Side-chain swaps in a minibinder against an iron-molybdenum cofactor biosynthesis domain

The target is a dinitrogenase iron-molybdenum cofactor biosynthesis domain-containing protein from Bacillota.

Target sequence: MTKKIAIPTNGEALDPHFGRALEFTVFEIEGNEAHKAEVLSTLNLQHQHEGLASMFKSKGIEALVCGGIGGGMINALTAAGMEIVNGASGNVVDVANAYAQGNLVTKEAVCHEHGDECHHHG

Starting binder: PSEWEKIIIRLRKLPKLSKKERIIESRRLAREFKRLLKKNLPSEEDLQIMYRLVEEYEKDPEFNRQMKDFRDAFYDYAD

Folding the sequences together gives this model.
Amino acid sequence: MTKKIAIPTNGEALDPHFGRALEFTVFEIEGNEAHKAEVLSTLNLQHQHEGLASMFKSKGIEALVCGGIGGGMINALTAAGMEIVNGASGNVVDVANAYAQGNLVTKEAVCHEHGDECHHHG
Amino acid sequence: PSEWEKIIIRLRKLPKLSKKERIIESRRLAREFKRLLKKNLPSEEDLQIMYRLVEEYEKDPEFNRQMKDFRDAFYDYAD
């Protein structure tokens, strides 16, 4: 049984900005192994919440593993039935492998929210 | 104009404000943006217009700092 995940990508690294990402790398998770399946171009889909959700669903993606992600994007992806793991960083392949092994460490476990709850002053 | 269009109009005026006024207006815009999200969501078109304005303003580091409050509120939703 395989699970498909997608990770916003900038070169070899996780792109910390979900809605601005130009590429997503798809991995198939088999047991505790992650296998790179394809790279999706998201050029022209920046911050298009429903468009991204529809594309990921059509590709059979079950989870997004990412850094930062906005509340509108979260709403669209979860409404489409996808799981979100946020607060990750680093090399995309390393993140995918850590996810597969249950060893992924995320910063979002500390903050617990995106958008509505984080305090912003300038 | 709609409430989202009013936000966009105020964003377009940011370059014409003084430094102190821009910081204050950015804070007011952030609060209004968050308030409106609880009432209704922006259209995809309005979201894209706001994104292009934020992206343009980010190119100037001082302007980007002065609009921090709105920028953060915007990306907390859009990104």

Every structure and every effect on binding here is a computed prediction, not a measurement.

Binder Tyr75, in helix 4, rests against target Arg20 and His47. What is your best estimate of whether p.Tyr75Asn strengthens, weakens or preserves binding?

Prediction: Preserves it, by this estimate. Asn75 only grazes target His47 and Gly70. Binder Asp79 loses its salt bridge to target Arg20 and its packing with His47, but gains a hydrogen bond to the Phe18 backbone, while binder Tyr77 settles against target Gly71. These gains may offset the losses. The starting design remains the running best.

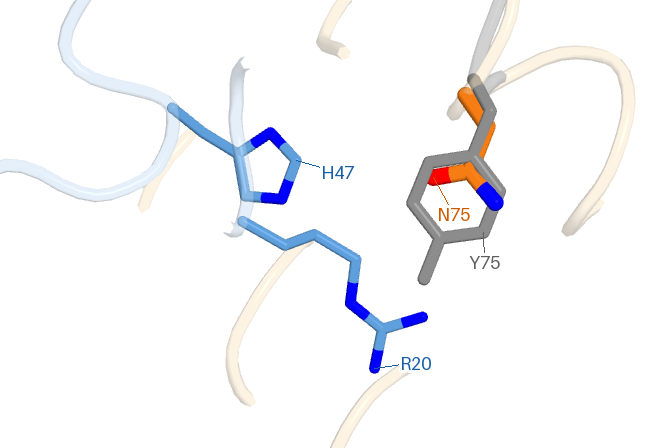
The p.Tyr75Asn swap, with the old side chain gray, the new one orange, and target Arg20 and His47 blue. Throughout, dashed lines are the polar contacts of just the one model drawn; the text follows the consensus of the predictions, so the two can differ.

Binder Glu58, in helix 3, brushes target Arg20. Could you check whether p.Glu58Arg gives the target a stronger predicted partner than the running best?

Prediction: No, a weaker one. The binder cannot be placed reliably, and the swap is dropped. A positive side chain near target Arg20 plausibly brings repulsion.

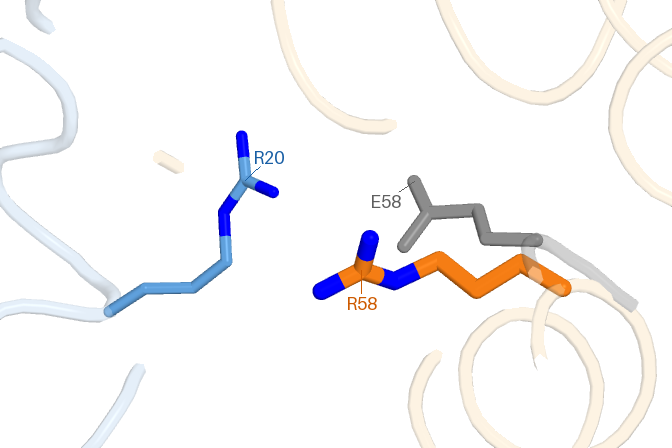
The p.Glu58Arg swap beside target Arg20.

Binder Glu44, in helix 3, skims the target from His47 to Glu50, and binder Asp76, in helix 4, shares a backbone hydrogen bond with target Gly71. Would the p.Glu44Gly + p.Asp76Thr variant be expected to bind less well than the running best?

Prediction: Yes, less well. No dependable pose emerges, and neither swap is kept. Flexible glycine and β-branched threonine both tend to weaken helices, so either could be responsible.

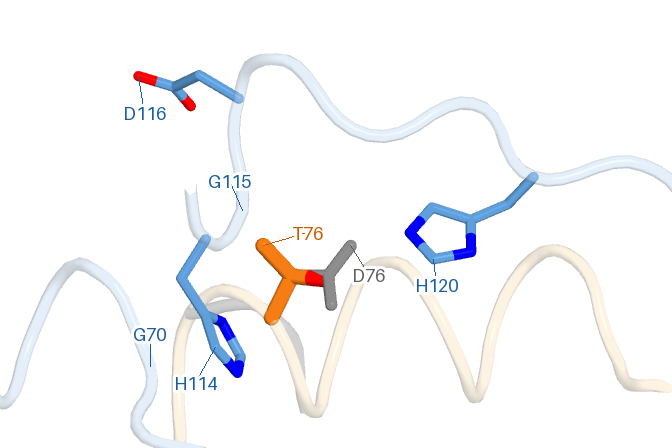
The p.Asp76Thr swap overlaid on the earlier pose, with target Gly70, His114, Gly115, Asp116 and His120.

Binder Tyr77, in helix 4, lies against target His49 and Gly72 and hydrogen-bonds, backbone to backbone, with Gly71 and Gly72. Binder Glu58 just reaches target Arg20. Would you expect p.Glu58Asp + p.Tyr77His to destabilise the complex?

Prediction: Yes, the complex is likely destabilised, and severely. Its arrangement becomes uncertain, and the pair is discarded. Histidine may fill tyrosine's space poorly, though the shorter acid could also contribute.

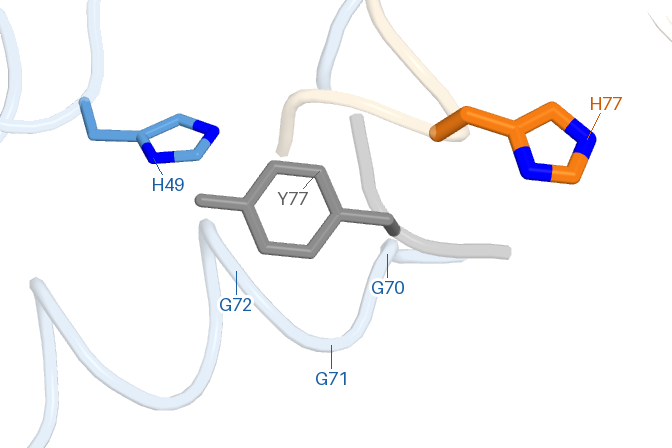
The p.Tyr77His swap with target His49 and Gly70 to Gly72.

The binder's terminal Asp79 forms a salt bridge with target Arg20, hydrogen-bonds to His17 and the Gly19 and Arg20 backbone, and leans on His17 and His47. Binder Leu47, in helix 3, grazes target His47 and His49. Would p.Leu47Met + p.Asp79Ile be a step backward?

Prediction: Yes, modelled binding worsens. No trustworthy pose remains, and both swaps are dropped. Isoleucine cannot reproduce aspartate's polar side-chain contacts, a likely cause, although the methionine's effect is not separated out.

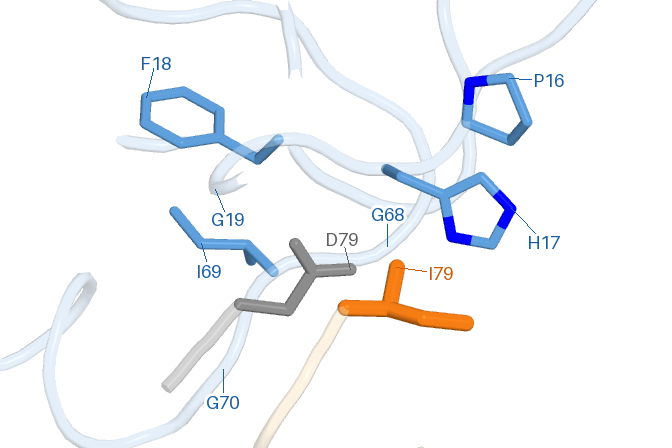
The p.Asp79Ile swap with target Pro16 to Gly19 and Gly68 to Gly70.

Binder Lys6, in helix 1, has no lasting target contact, while binder Leu47 lightly touches target His47 and His49. Would you estimate that p.Lys6Leu + p.Leu47Ile strengthens, weakens or preserves binding?

Prediction: Preserves it, by this estimate. Leu6 makes no consistent contact either, and Ile47 just brushes target His47. Exchanging similar hydrophobic groups at a loose contact probably matters little. The running best is unchanged.

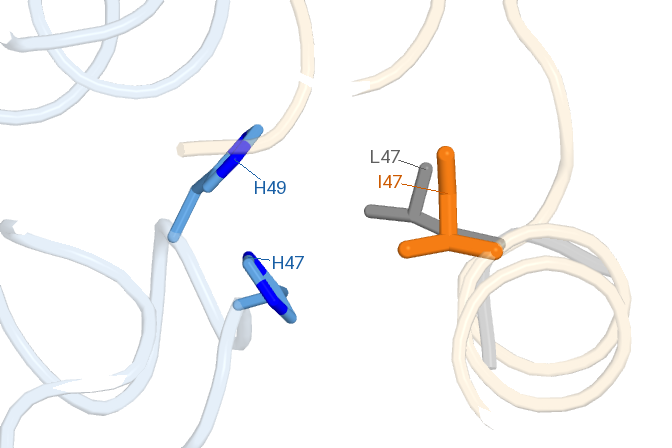
The p.Leu47Ile swap with target His47 and His49.

Binder Glu44 makes only glancing contact with target His47, Gln48, His49 and Glu50. Could you check whether p.Glu44Asp gives the target a stronger predicted partner than the running best?

Prediction: Yes, a far stronger partner, which becomes the running best. Asp44 hydrogen-bonds to the backbone of target His49, Glu50 and Gly51, bonds through its own backbone to target Gln48, and nestles against that residue and Glu50. Binder Leu47 now packs against target His49, and binder Tyr51 against target Gln46, although binder Gln48 loses its hydrogen bond to the Gln46 backbone.

The charge is unchanged, so geometry is the likely explanation. Target His49 to Gly51 begin a helix, where backbone NH groups lack partners within the helix. A side chain shorter by one methylene seems to place its carboxylate where it can cap them.

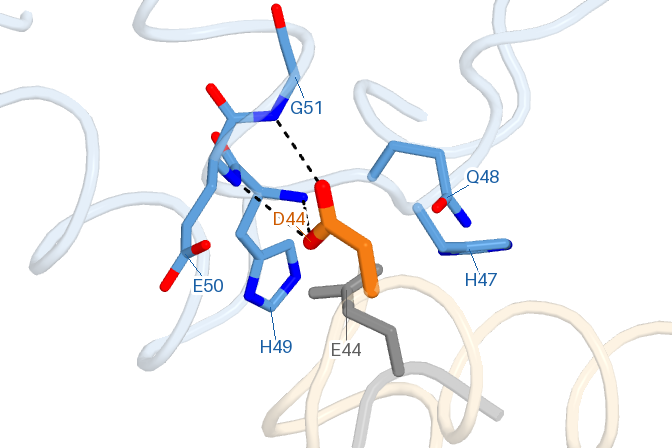
The p.Glu44Asp swap with target His47 to Gly51.

Binder Asp76 makes a backbone hydrogen bond with target Gly71. Would the p.Asp76His variant be expected to bind less well than the running best?

Prediction: No, about as well. His76 keeps the same bond, which needs no side-chain atoms and may explain the tolerance. The swap is not carried forward.

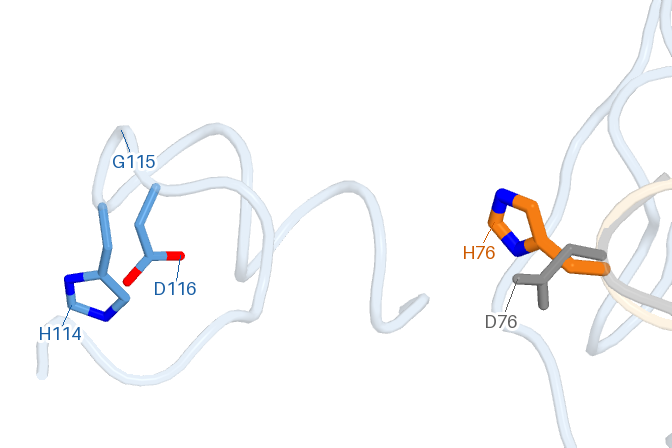
The p.Asp76His swap with target His114, Gly115 and Asp116.

Binder Gln48, in helix 3, now only skims the target's own Gln48, and binder Arg71, in helix 4, has no persistent target contact. Would p.Gln48Met + p.Arg71Glu be a step backward?

Prediction: No, a step forward, and both swaps enter the running best. Met48 lies snugly against target Gln48, while Glu71 finds no regular partner. Methionine's flexible, nonpolar chain may pack better here, but this variant alone cannot assign the credit.

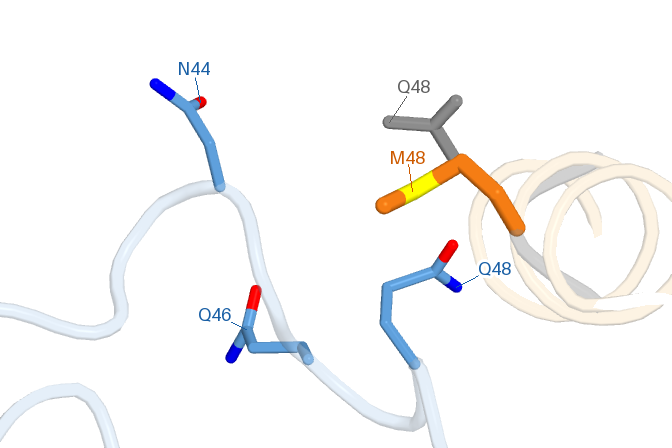
The p.Gln48Met swap with target Asn44, Gln46 and Gln48.

Binder Asp44 engages target Gln48 and the backbone of His49 to Gly51. Would you expect p.Asp44Tyr to destabilise the complex?

Prediction: Yes, the complex is likely much less stable. Tyr44 touches and hydrogen-bonds to target Gln48, but the bonds to the helix backbone vanish. Binder Leu47 also loses its packing with target His49, and a new salt bridge from binder Glu58 to target Arg20 does not compensate. The bulky ring presumably cannot cap the helix, and Asp44 stays.

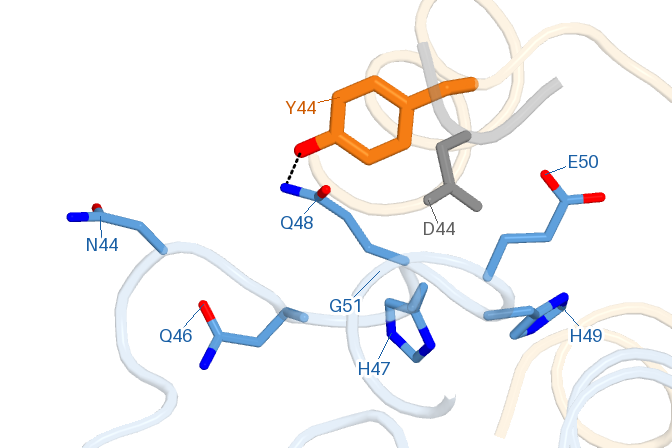
The p.Asp44Tyr swap with target Asn44 and Gln46 to Gly51.

Binder Glu71 has no sustained contact with the target. What is your estimate of whether the reversal p.Glu71Arg strengthens, weakens or preserves binding?

Prediction: Preserves it, by this estimate. Arg71 is just as uninvolved. Because this variant retains binder Met48, it points to methionine as the source of that pair's gain. The running best keeps Glu71.

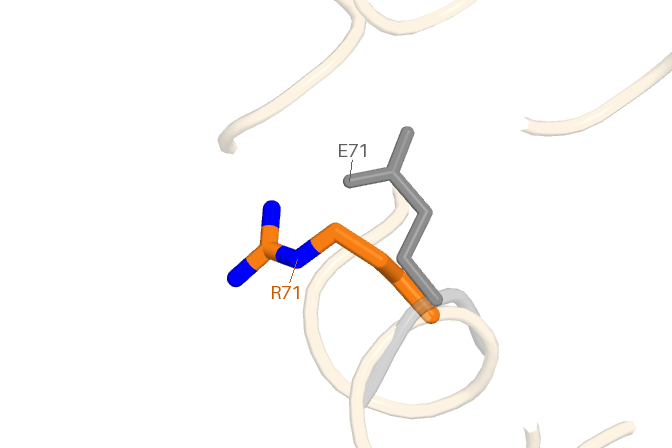
The p.Glu71Arg swap, with no target residue near enough to draw.

In the running best, binder Asp76 bonds to the backbone of target Gly71 and sits against the like-charged Glu117. Binder Asp79 engages target His17, Gly19, Arg20 and His47. Could you check whether p.Asp76Ser + p.Asp79Pro gives the target a stronger predicted partner?

Prediction: No, a far weaker one. It has no reliable placement and is set aside. Proline lacks both the acidic side chain and a backbone NH, which could outweigh any relief of repulsion near target Glu117, though the serine may carry its own cost.

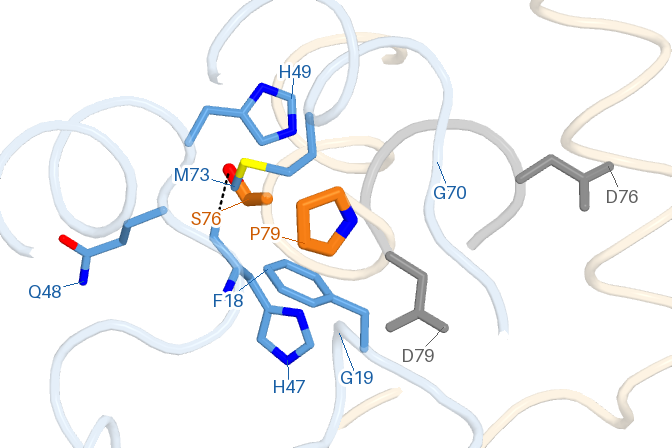
The p.Asp76Ser + p.Asp79Pro swaps with target Phe18, Gly19, His47 to His49, Gly70 and Met73.

On helix 3, binder Leu47 rests against target His49, and binder Tyr51 against target Arg20, Gln46 and His47. Would the p.Leu47Tyr + p.Tyr51Ile variant be expected to bind less well than the running best?

Prediction: Yes, far less well. The binder shifts, bringing Tyr47 against target His17 and Gly68, and Ile51 against target Gly68 and Ile69. Binder Asp44 loses its hold on target Gln48 and the His49 backbone. Moving the ring one helical turn seems to spoil the fit, and neither swap is kept.

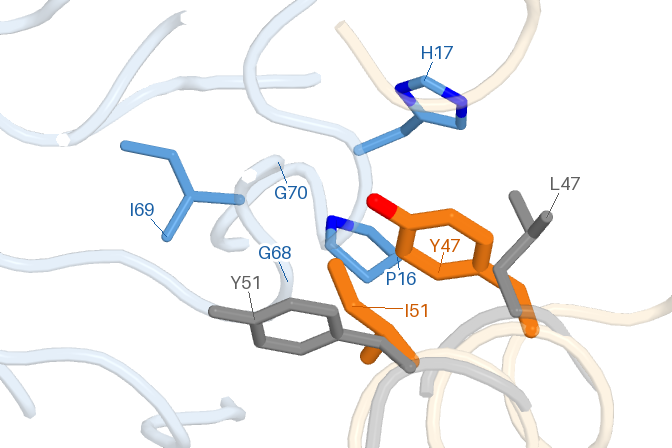
The p.Leu47Tyr + p.Tyr51Ile swaps, with the old binder overlaid on the new pose, near target Pro16, His17 and Gly68 to Gly70.

Binder Tyr51 spans target Arg20, Gln46 and His47. Would you expect p.Tyr51His to destabilise the complex?

Prediction: Yes, the complex is likely destabilised by a wide margin. No clear pose results. A smaller, more polar ring probably cannot bridge these two target segments, and Tyr51 remains.

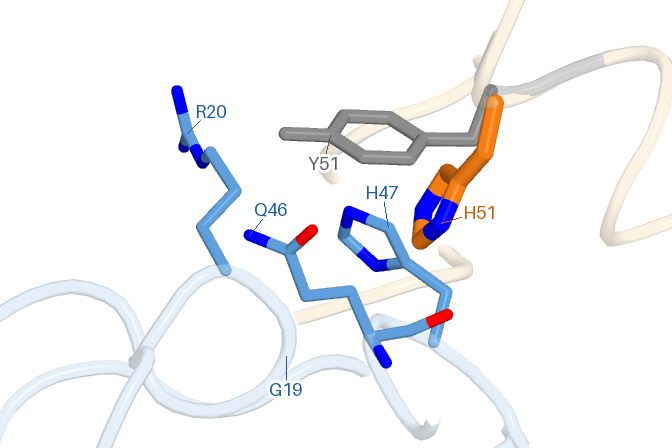
The p.Tyr51His swap overlaid on the earlier pose, with target Gly19, Arg20, Gln46 and His47.

Binder Leu47 presses against target His49. Would p.Leu47Glu be a step backward for this binder?

Prediction: Yes, computed binding worsens sharply. The binder's position becomes uncertain, and Leu47 is retained. Partly burying a charge at a packing site, one turn from the binder's acidic Asp44, is plausibly costly.

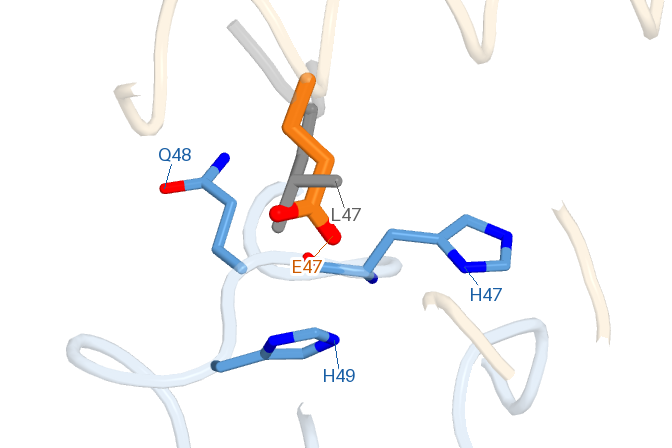
The p.Leu47Glu swap with target His47, Gln48 and His49.

Binder Tyr77 fits against target His49 and Gly72, with backbone hydrogen bonds to Gly71 and Gly72. Would you estimate that p.Tyr77Phe strengthens, weakens or preserves binding?

Prediction: Weakens it greatly, by this estimate. No convincing pose survives, and the swap is dropped. Only the hydroxyl is removed, so it appears important, but the contacts do not explain why.

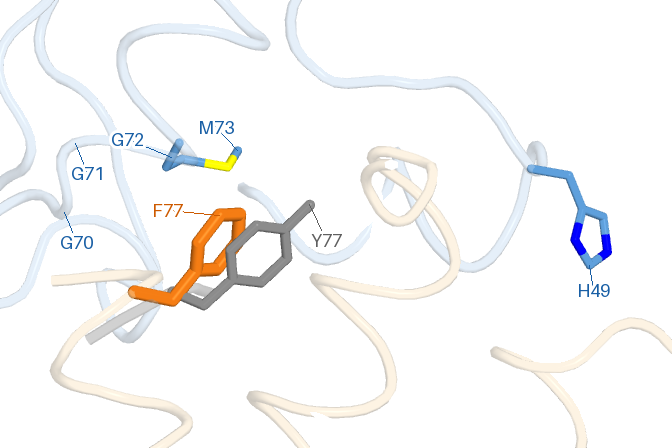
The p.Tyr77Phe swap with target His49 and Gly70 to Met73.

The best design overall carries p.Glu44Asp + p.Gln48Met + p.Arg71Glu. Its interface is modelled with confidence, and it is predicted to bind far better than the starting binder.

Final sequence: PSEWEKIIIRLRKLPKLSKKERIIESRRLAREFKRLLKKNLPSDEDLMIMYRLVEEYEKDPEFNRQMKDFEDAFYDYAD

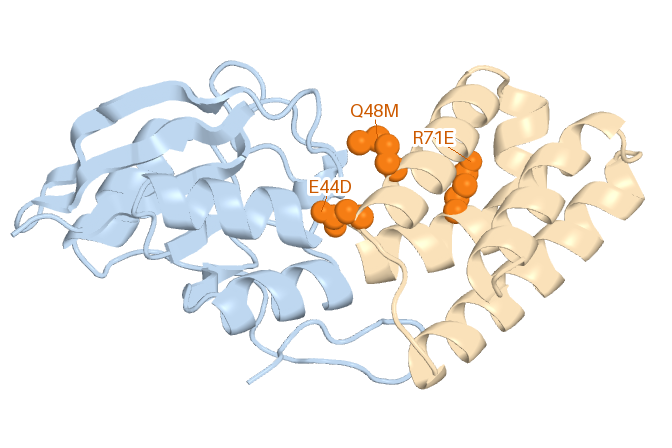
The final complex, with the target pale blue, the binder pale orange, and the side chains changed by p.Glu44Asp + p.Gln48Met + p.Arg71Glu as orange spheres.

The predictions favor a binder whose helix 3 follows the target from Gln46 to Gly51. Binder position 44 does best with a short acid that can cap the target helix, position 47 with an aliphatic group against target His49, and position 48 with methionine against target Gln48. Position 51 favors tyrosine, reaching across to target Arg20.

At the binder's C-terminal end, the predictions favor Tyr77 with its hydroxyl, and backbone hydrogen bonds from positions 76 to 78 to target Gly71, Gly72, His47 and His49. Binder Asp79, paired with target Arg20, looks worth keeping, although it is only changed alongside other residues. Binder positions 6 and 71 tolerate the swaps tried, as do 75 with asparagine and 76 with histidine. The changes to avoid in the binder, by these predictions, are a longer or bulkier residue at 44, an acid at 47, a smaller ring at 51, a positive charge at 58 and the loss of tyrosine at 77.